Side-chain swaps in a minibinder against a Devosia sulfotransferase domain-containing protein

Target sequence: MTTAPVVWLASYPRSGNTFLRTIIYHCFGVRSASVYRQDLGELGVGDLVGHIEHGPDGSIDFGDAPVRLIKTHAPPQDDRPAIYIIRDGRAATTSLYEFYKRRVPLHDIIEGWRFGTWRDHLRRWKPLERPSTLFLRYEDIVADTAGTVDAVAKYLNLTPRSYSVPSREQLARADGQWIRSETTRRTELEGADLQRFWEINGKAMESYGYARLAGPSEPARLT

Starting binder, 90 residues: DDEEEFEEILKEVKELMQKIKKFFKENGDKLKSSSGSNYVKTFKFLLKQFEYFLKNKNGDYEDDIIILKFILDDLEALLFFLEYFNYDID

Predicted starting complex, target first:
């Protein structure tokens, strides 16, 4: 009757949290929940992700799961183990603007209106220093999904049952709200917004290995 | 109708804020002995976000509904932490 440990799946918004949840479900058979009751509310997407819905009383039934995985974008609430996902702050910021259907001004997102700034999220989590914390990069998850599966397997002490995951295109077709990041028009940080982004986040961006340059597709020019 | 949806969500936000304030009043001793300061800091941040929303809402219900729904989500997440995990530890 041992209660399985909680492990947070933590990230700034739009940093690949749902994709990681999908990988974990398909590769390990482990479902996950979210602190947000409305997360993945559409039928079909939740099944692909392995999402566990809140019960009527707000509780979450993890059944006999070996670990209780819970997505959050909040600051750390306790010292429990976590998997932290980072993404290039420029990409996460513009993705969040598009996720809000451009209804929240880009300036307000940059200033940290809802979740704090990208920098503040990292300052609060300190994912490279925090005990019992697995640090992942969105860019690595996409480029080397098998390597990500191995890192998660070691961290959770689980054996993968598969290395096959639905493609990001398959996930995007199933859910246009939470996974679709491919719009007909791509938002880029420019001008005063880009300058302000770097004023706030620049030291953190560089310390985590994200090069300073204009253009959303240009980080490789700086490596 | 967007005006009706806005008023419903606004009412729900205010009710959740009062529920969380009541929770802190009734359970303050338990929260002092744990990571409870993080919950209090989170609530203060959400109150500031709500105050900012009230000051800066533009009267376009569609835009205001979007912002208000996010405040509601964050209040529900805080209540989840307070009810599900904090009391499970005691």
């Amino acid at each position: 009757m041992t209660t399985a440990p909680v492990v947070w799946l933590a990230s700034y918004p739009r940093s690949g949290n749902t994709f990681l949840r999908t990988i974990i479900y398909h590769c390990f058979g482990v479902r996950s929940a979210s602190v947000y009751r409305q997360d993945l509310g559409e039928l079909g997407v939740g099944d692909l992700v392995g999402h566990i819905e809140h019960g009527p009383d707000g509780s979450i039934d993890f059944g006999d799961a070996p670990v209780r995985l819970i997505k959050t974008h909040a600051p750390p609430q306790d010292d429990r183990p976590a998997i932290y996902i980072i993404r290039d702050g420029r990409a996460a910021t513009t993705s969040l603007y598009e996720f809000y259907k451009r209804r929240v001004p880009l300036h307000d997102i940059i200033e940290g209106w809802r979740f704090g700034t990208w920098r503040d999220h990292l300052r609060r989590w300190k994912p490279l220093e925090r005990p019992s914390t697995l640090f992942l990069r969105y860019e690595d998850i996409v480029a080397d999904t098998a390597g990500t599966v191995d890192a998660v397997a070691k961290y959770l002490n689980l054996t993968p049952r598969s290395y096959s995951v639905p493609s990001r295109e398959q996930l995007a077709r199933a859910d246009g709200q939470w996974i679709r990041s491919e719009t007909t028009r791509r938002t880029e940080l420019e001008g005063a917004d880009l300058q302000r982004f770097w004023e706030i986040n620049g030291k953190a961006m560089e310390s985590y290995g994200y090069a300073r340059l204009a253009g959303p597709s240009e980080p490789a020019r700086l490596t | 109708d967007d005006e009706e949806e806005f008023e419903e969500i606004l009412k729900e936000v205010k009710e959740l804020m009062q529920k969380i304030k009541k929770f802190f009043k009734e359970n303050g001793d338990k929260l002092k002995s744990s990571s409870g300061s993080n919950y209090v800091k989170t609530f203060k941040f959400l109150l500031k976000q709500f105050e900012y929303f009230l000051k800066n809402k533009n009267g376009d219900y569609e835009d205001d509904i979007i912002i208000l729904k996010f405040i509601l989500d964050d209040l529900e997440a805080l209540l989840f932490f307070l009810e599900y995990f904090n009391y499970d530890i005691d």

The binder meets the target with helices 2 and 3. One end of the site holds the target's Y100, R103, W113 and R114. The other is a largely hydrophobic patch of V6, W8, V35, H54, I60 and I70, with Q77 nearby. All structures here are computed, and every binding outcome is a prediction from the modelled interface, with nothing measured.

The first step is E62->Q/D63->N/F81->W/Y84->F. Binder E62 and D63 form salt bridges with target R103, F81 rests against target W8, V35 and Q77, and Y84 lies on S59 while hydrogen bonding to the I60 backbone. Predicted affinity goes down, so the starting design remains the parent sequence, the best so far and the base for further swaps. Q62 and N63 only graze R103, F84 only grazes target R68, and W81 keeps the old partners. Lost charge pairing and the missing hydroxyl are plausible causes, though the swaps cannot be separated.

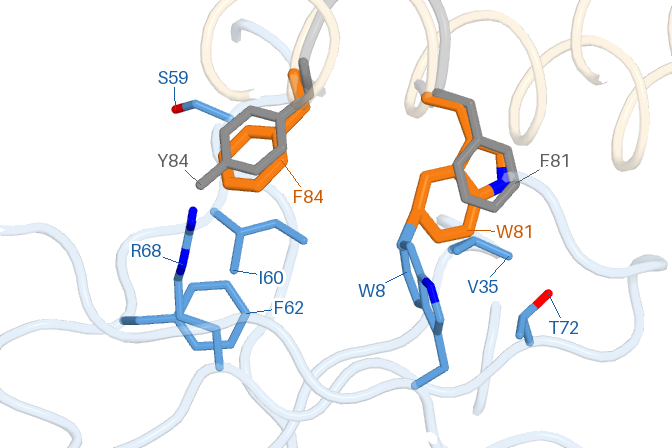
Binder F81->W and Y84->F near target W8, V35, I60 and R68, with old side chains gray, new ones orange and target residues blue. Here and below, any dashes link polar atoms that lie close in one sampled model; the discussion ignores those that don't recur across predictions.

Next comes D74->F/A77->V/F80->V/F81->Y. Binder D74 pairs with target R114, A77 touches V35 and Y36, F80 covers V35, H54 and I60, and F81 meets W8, V35 and Q77. This variant's affinity probably sinks far below that of the parent sequence. No reliable pose emerges, so its contacts are unknown. Removing a salt bridge while reshaping three packed side chains may be too disruptive.

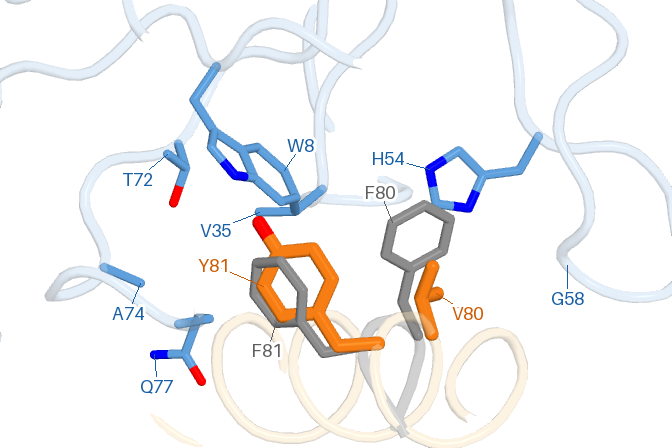
F81->Y and F80->V, laid onto the parent sequence's pose, near target W8, V35, H54 and Q77.

N38->Y changes a helix 2 residue that just brushes target P76 and Q77. The complex is likely no different from that of the parent sequence, and the swap is dropped. Y38 lies against Q77, but contact with this polar side chain seems to add little.

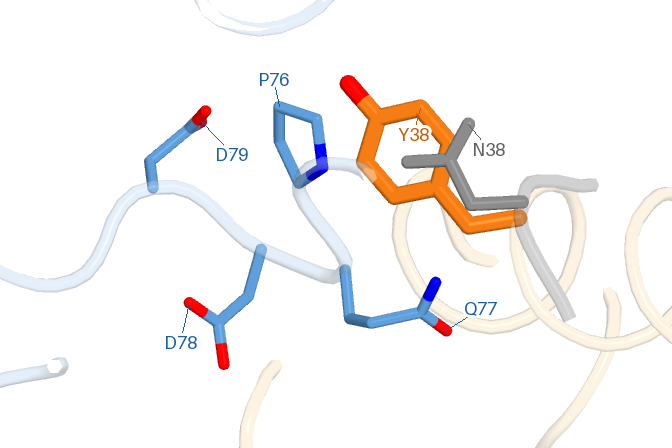
N38->Y beside target P76, Q77 and D78.

F85->I replaces a helix 3 ring that sits on target V6, W8 and I70. Predicted affinity stays about the same, and F85 is retained. I85 keeps W8 and makes a backbone hydrogen bond to target R80, while binder F80 picks up I70. These gains may offset the lost ring.

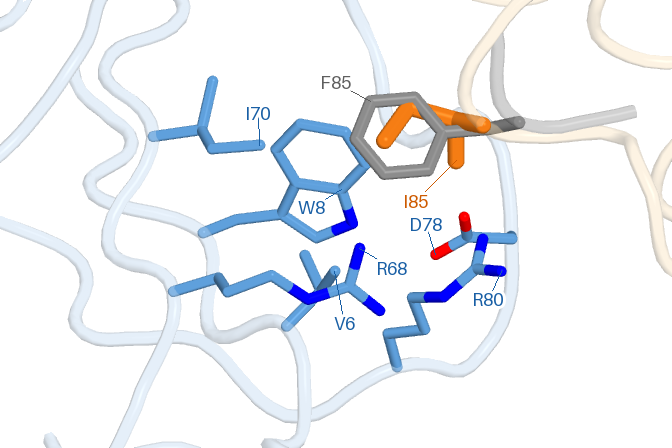
F85->I among target V6, W8, I70 and R80.

N38->T returns to the binder position skimming target P76 and Q77. Affinity probably stays level with the parent sequence, which is kept. T38 hardly reaches Q77, consistent with a peripheral position.

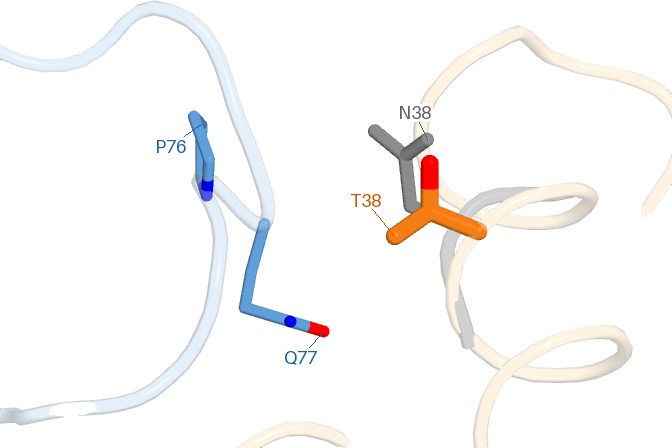
N38->T next to target P76 and Q77.

T42->S trims a helix 2 residue that hydrogen bonds to target Q77. The complex is likely about as tight as before, and T42 stays. S42 has no steady contact, while binder E76 now touches target R37. The hydrogen bond may be worth little, or the new contact may compensate.

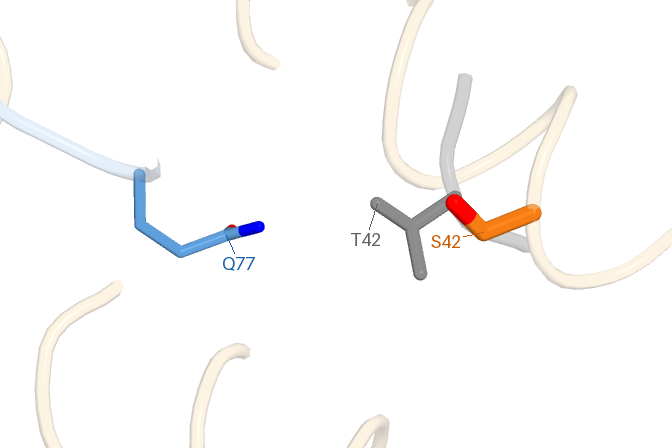
T42->S facing target Q77.

F80->Y adds a hydroxyl to the binder ring covering target V35, H54 and I60. Predicted affinity goes down, and the swap is dropped. The variant cannot be placed with confidence, so contacts offer no explanation. One possibility is that the hydroxyl sheds water without finding a partner.

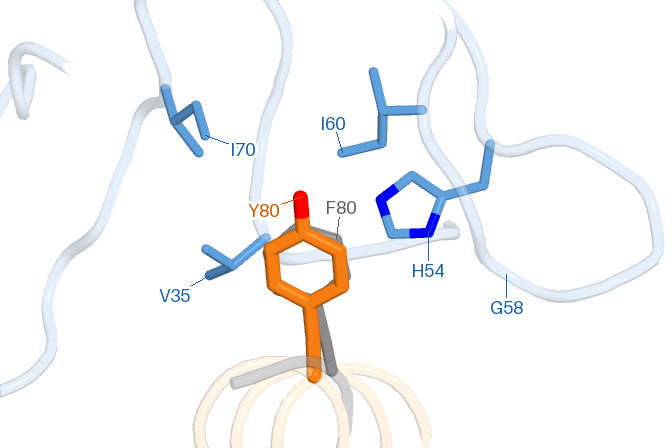
F80->Y near target V35, H54, G58 and I60.

F80->W puts a larger ring at the same spot on target V35, H54 and I60. Affinity probably rises above that of the parent sequence, and W80 is carried forward. It keeps all three partners, reaches target G58 and hydrogen bonds to its backbone. Elsewhere, binder Q49, D63 and F70 gain packing against R114, R103 and F99, respectively. The indole likely combines broader coverage with a donor placed where tyrosine's hydroxyl could not serve.

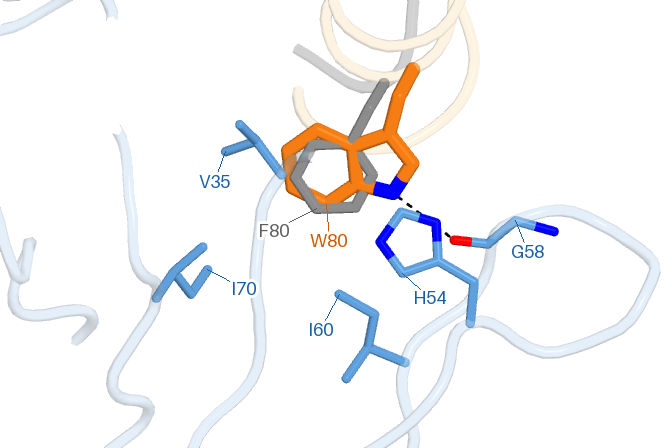
F80->W near target V35, H54, G58 and I60.

F81->V shrinks the neighbouring binder residue, which touches target W8, V35 and Q77. The complex is likely tighter, and V81 joins the parent sequence. Valine touches only V35, but binder F45 gains target F115 and G116, and Y84 hydrogen bonds to target R68. The binder's tail loses its links to R68 and R80, and Y84 leaves G58. Local contacts do not explain the gain; removing the ring may let the binder settle differently.

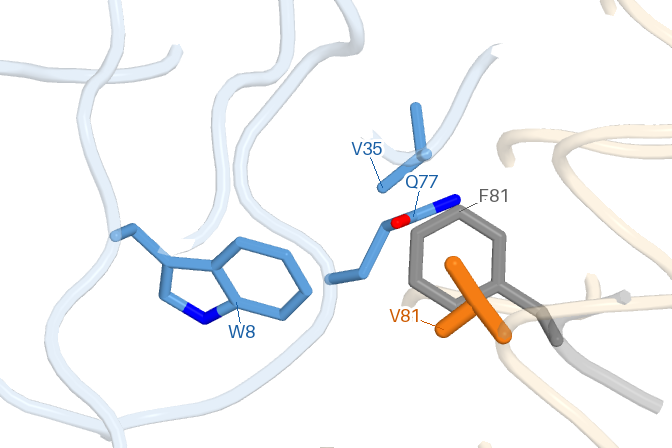
F81->V beside target W8, V35 and Q77.

The following step is Y39->F/E62->Q/Y84->K/F85->H. Binder Y39 leans on target Q77, E62 pairs with R103, Y84 bonds to R68, and F85 lies against V6, W8 and R80. Predicted affinity falls sharply, and none of the swaps is kept. F39 still meets Q77 and K84 hydrogen bonds to the target's D57 backbone, but Q62 and H85 have no stable partners. Losing a salt bridge and hydrophobic cover together probably weakens both ends of the interface.

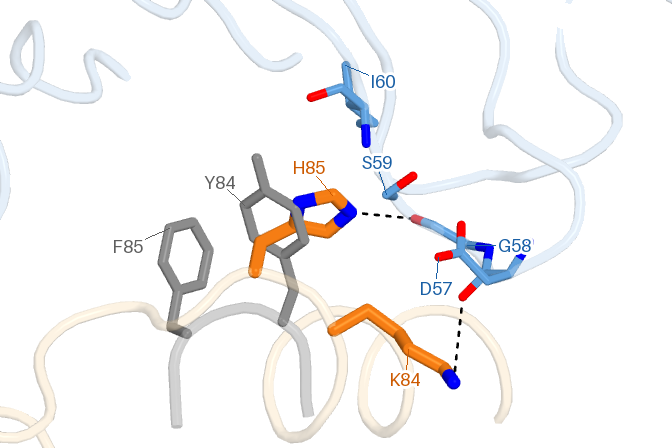
F85->H and Y84->K near target D57, G58, S59 and I60, with the old binder laid onto the new pose.

Then comes N38->A/W80->F/V81->I/D88->L. Binder N38 now rests on target P76 and Q77, W80 spans V35, H54, G58, I60 and I70, V81 touches V35, and loop residue D88 brushes R80. Affinity probably sinks far below that of the parent sequence, which stands. F80 lacks the G58 and I70 contacts, hydrogen bond included, I81 adds Q77, and A38 and L88 make only glancing contact. Undoing W80 likely contributes, given its effect alone, but the other swaps may share the cost.

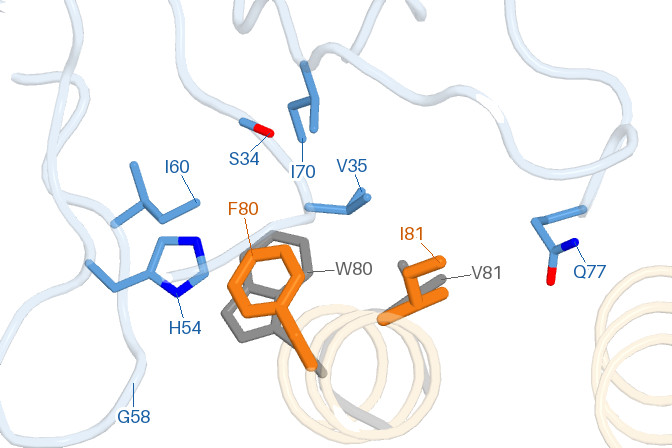
W80->F and V81->I near target V35, H54, G58, I70 and Q77.

S35->L alters a helix 2 residue lying against target D78. The complex is likely no different, so S35 stays. L35 also meets D78, while binder Q49 loses its hydrogen bond to the target's W113 backbone. A greasy side chain presumably gains little beside a carboxylate.

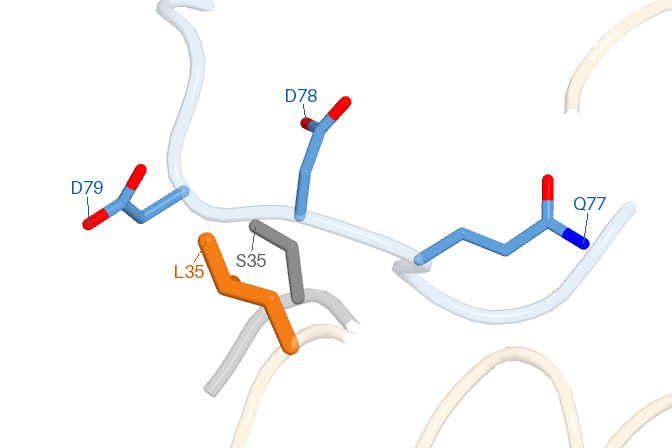
S35->L beside target Q77, D78 and D79.

D73->S removes a helix 3 charge that scarcely reaches target Y36. Predicted affinity stays about the same, and the parent sequence is unchanged. S73 only skims Y36 and R114, suggesting that this position bears little load.

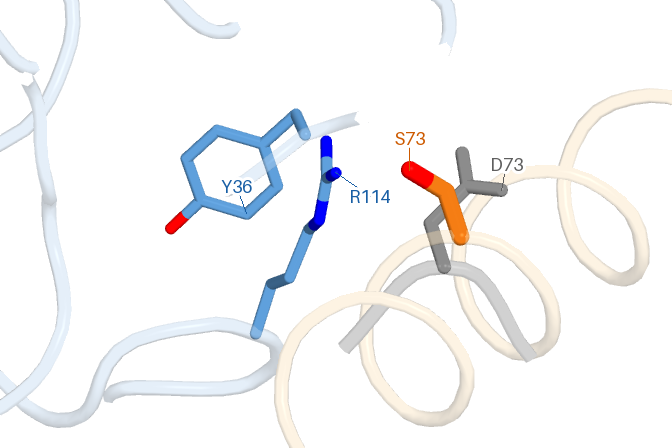
D73->S near target Y36 and R114.

Q49->N shortens a helix 2 amide that hydrogen bonds to the backbone of target W113. Affinity probably rises above that of the parent sequence, and N49 is kept. It nestles against W113 and R114, bonds to W113 through its own backbone, and hydrogen bonds to the R114 backbone. Binder I71 and D74 add packing against W113 and R114, respectively. The shorter side chain may let this target loop sit closer.

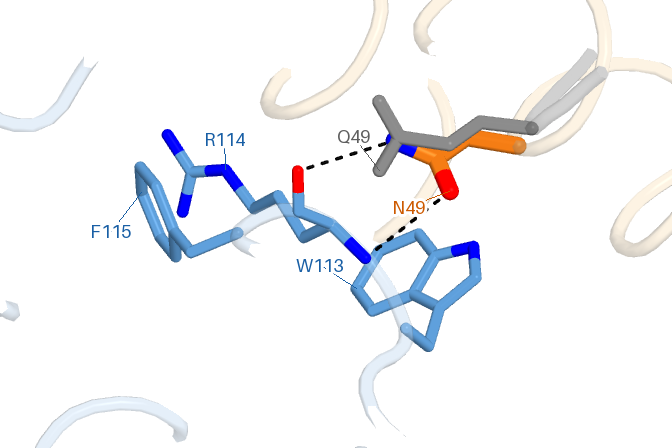
Q49->N against target W113, R114 and F115.

F45->M/Y52->H/D63->T/V81->M spans both helices. Binder F45 lies on target R114, F115 and G116, Y52 touches W113 and hydrogen bonds to D108, D63 pairs with R103, and V81 meets V35. The complex is likely tighter, and all four swaps are kept. M45 shifts to target P75, H52 preserves the tyrosine's contacts, and T63 trades the salt bridge for a hydrogen bond and packing with R103. M81 reaches W8, V35 and Q77. Binder F70 gains F99, while W80 loses a hydrogen bond to H54. Flexible methionines may fit better than rigid rings, but no single swap can be credited.

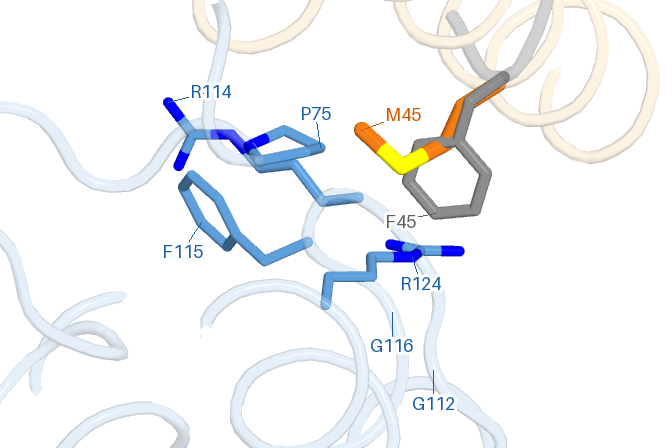
F45->M among target P75, R114, F115 and G116.

This variant is the best design, predicted to bind far better than the start and with a confidently modelled interface. It carries F45->M/Q49->N/Y52->H/D63->T/F80->W/F81->M.

Final sequence: DDEEEFEEILKEVKELMQKIKKFFKENGDKLKSSSGSNYVKTFKMLLKNFEHFLKNKNGDYETDIIILKFILDDLEALLWMLEYFNYDID

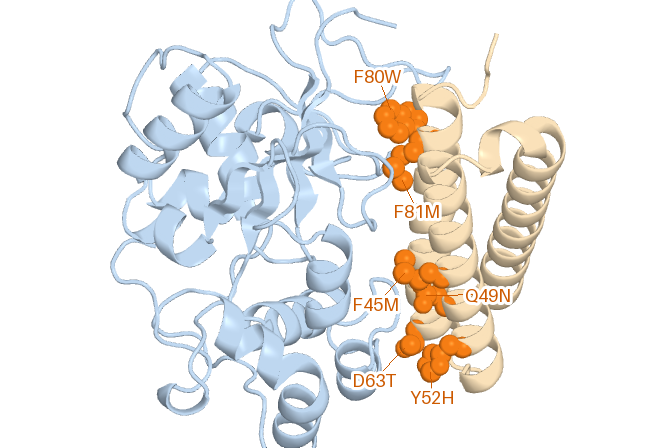
The final complex, with the target pale blue, the binder pale orange and side chains that differ from the start as orange spheres.

At the hydrophobic end, the predictions favor tryptophan at binder position 80, covering target V35, H54, I60 and I70 and bonding to the G58 backbone. Position 81 suits a nonaromatic hydrophobe: valine improves on phenylalanine alone, and methionine appears in the best combination. Alongside these, the favored design keeps a small A77 against V35 and Y36, a hydrophobe at 85 against W8, and Y84 bonded to R68.

At the other end, the predictions favor a short amide at binder position 49 against the target's W113 and R114 loop, supported by hydrophobic I67, F70 and I71, with H52 bonding to target D108. Binder acids at 62 and 74 pair with target R103 and R114, while 63 can be threonine. The single swaps tried at 35, 38, 42 and 73 make little predicted difference. The predictions argue against tyrosine at 80 or a return to phenylalanine there, and against combinations that remove the acid at 62 or 74 while also disturbing the hydrophobic end.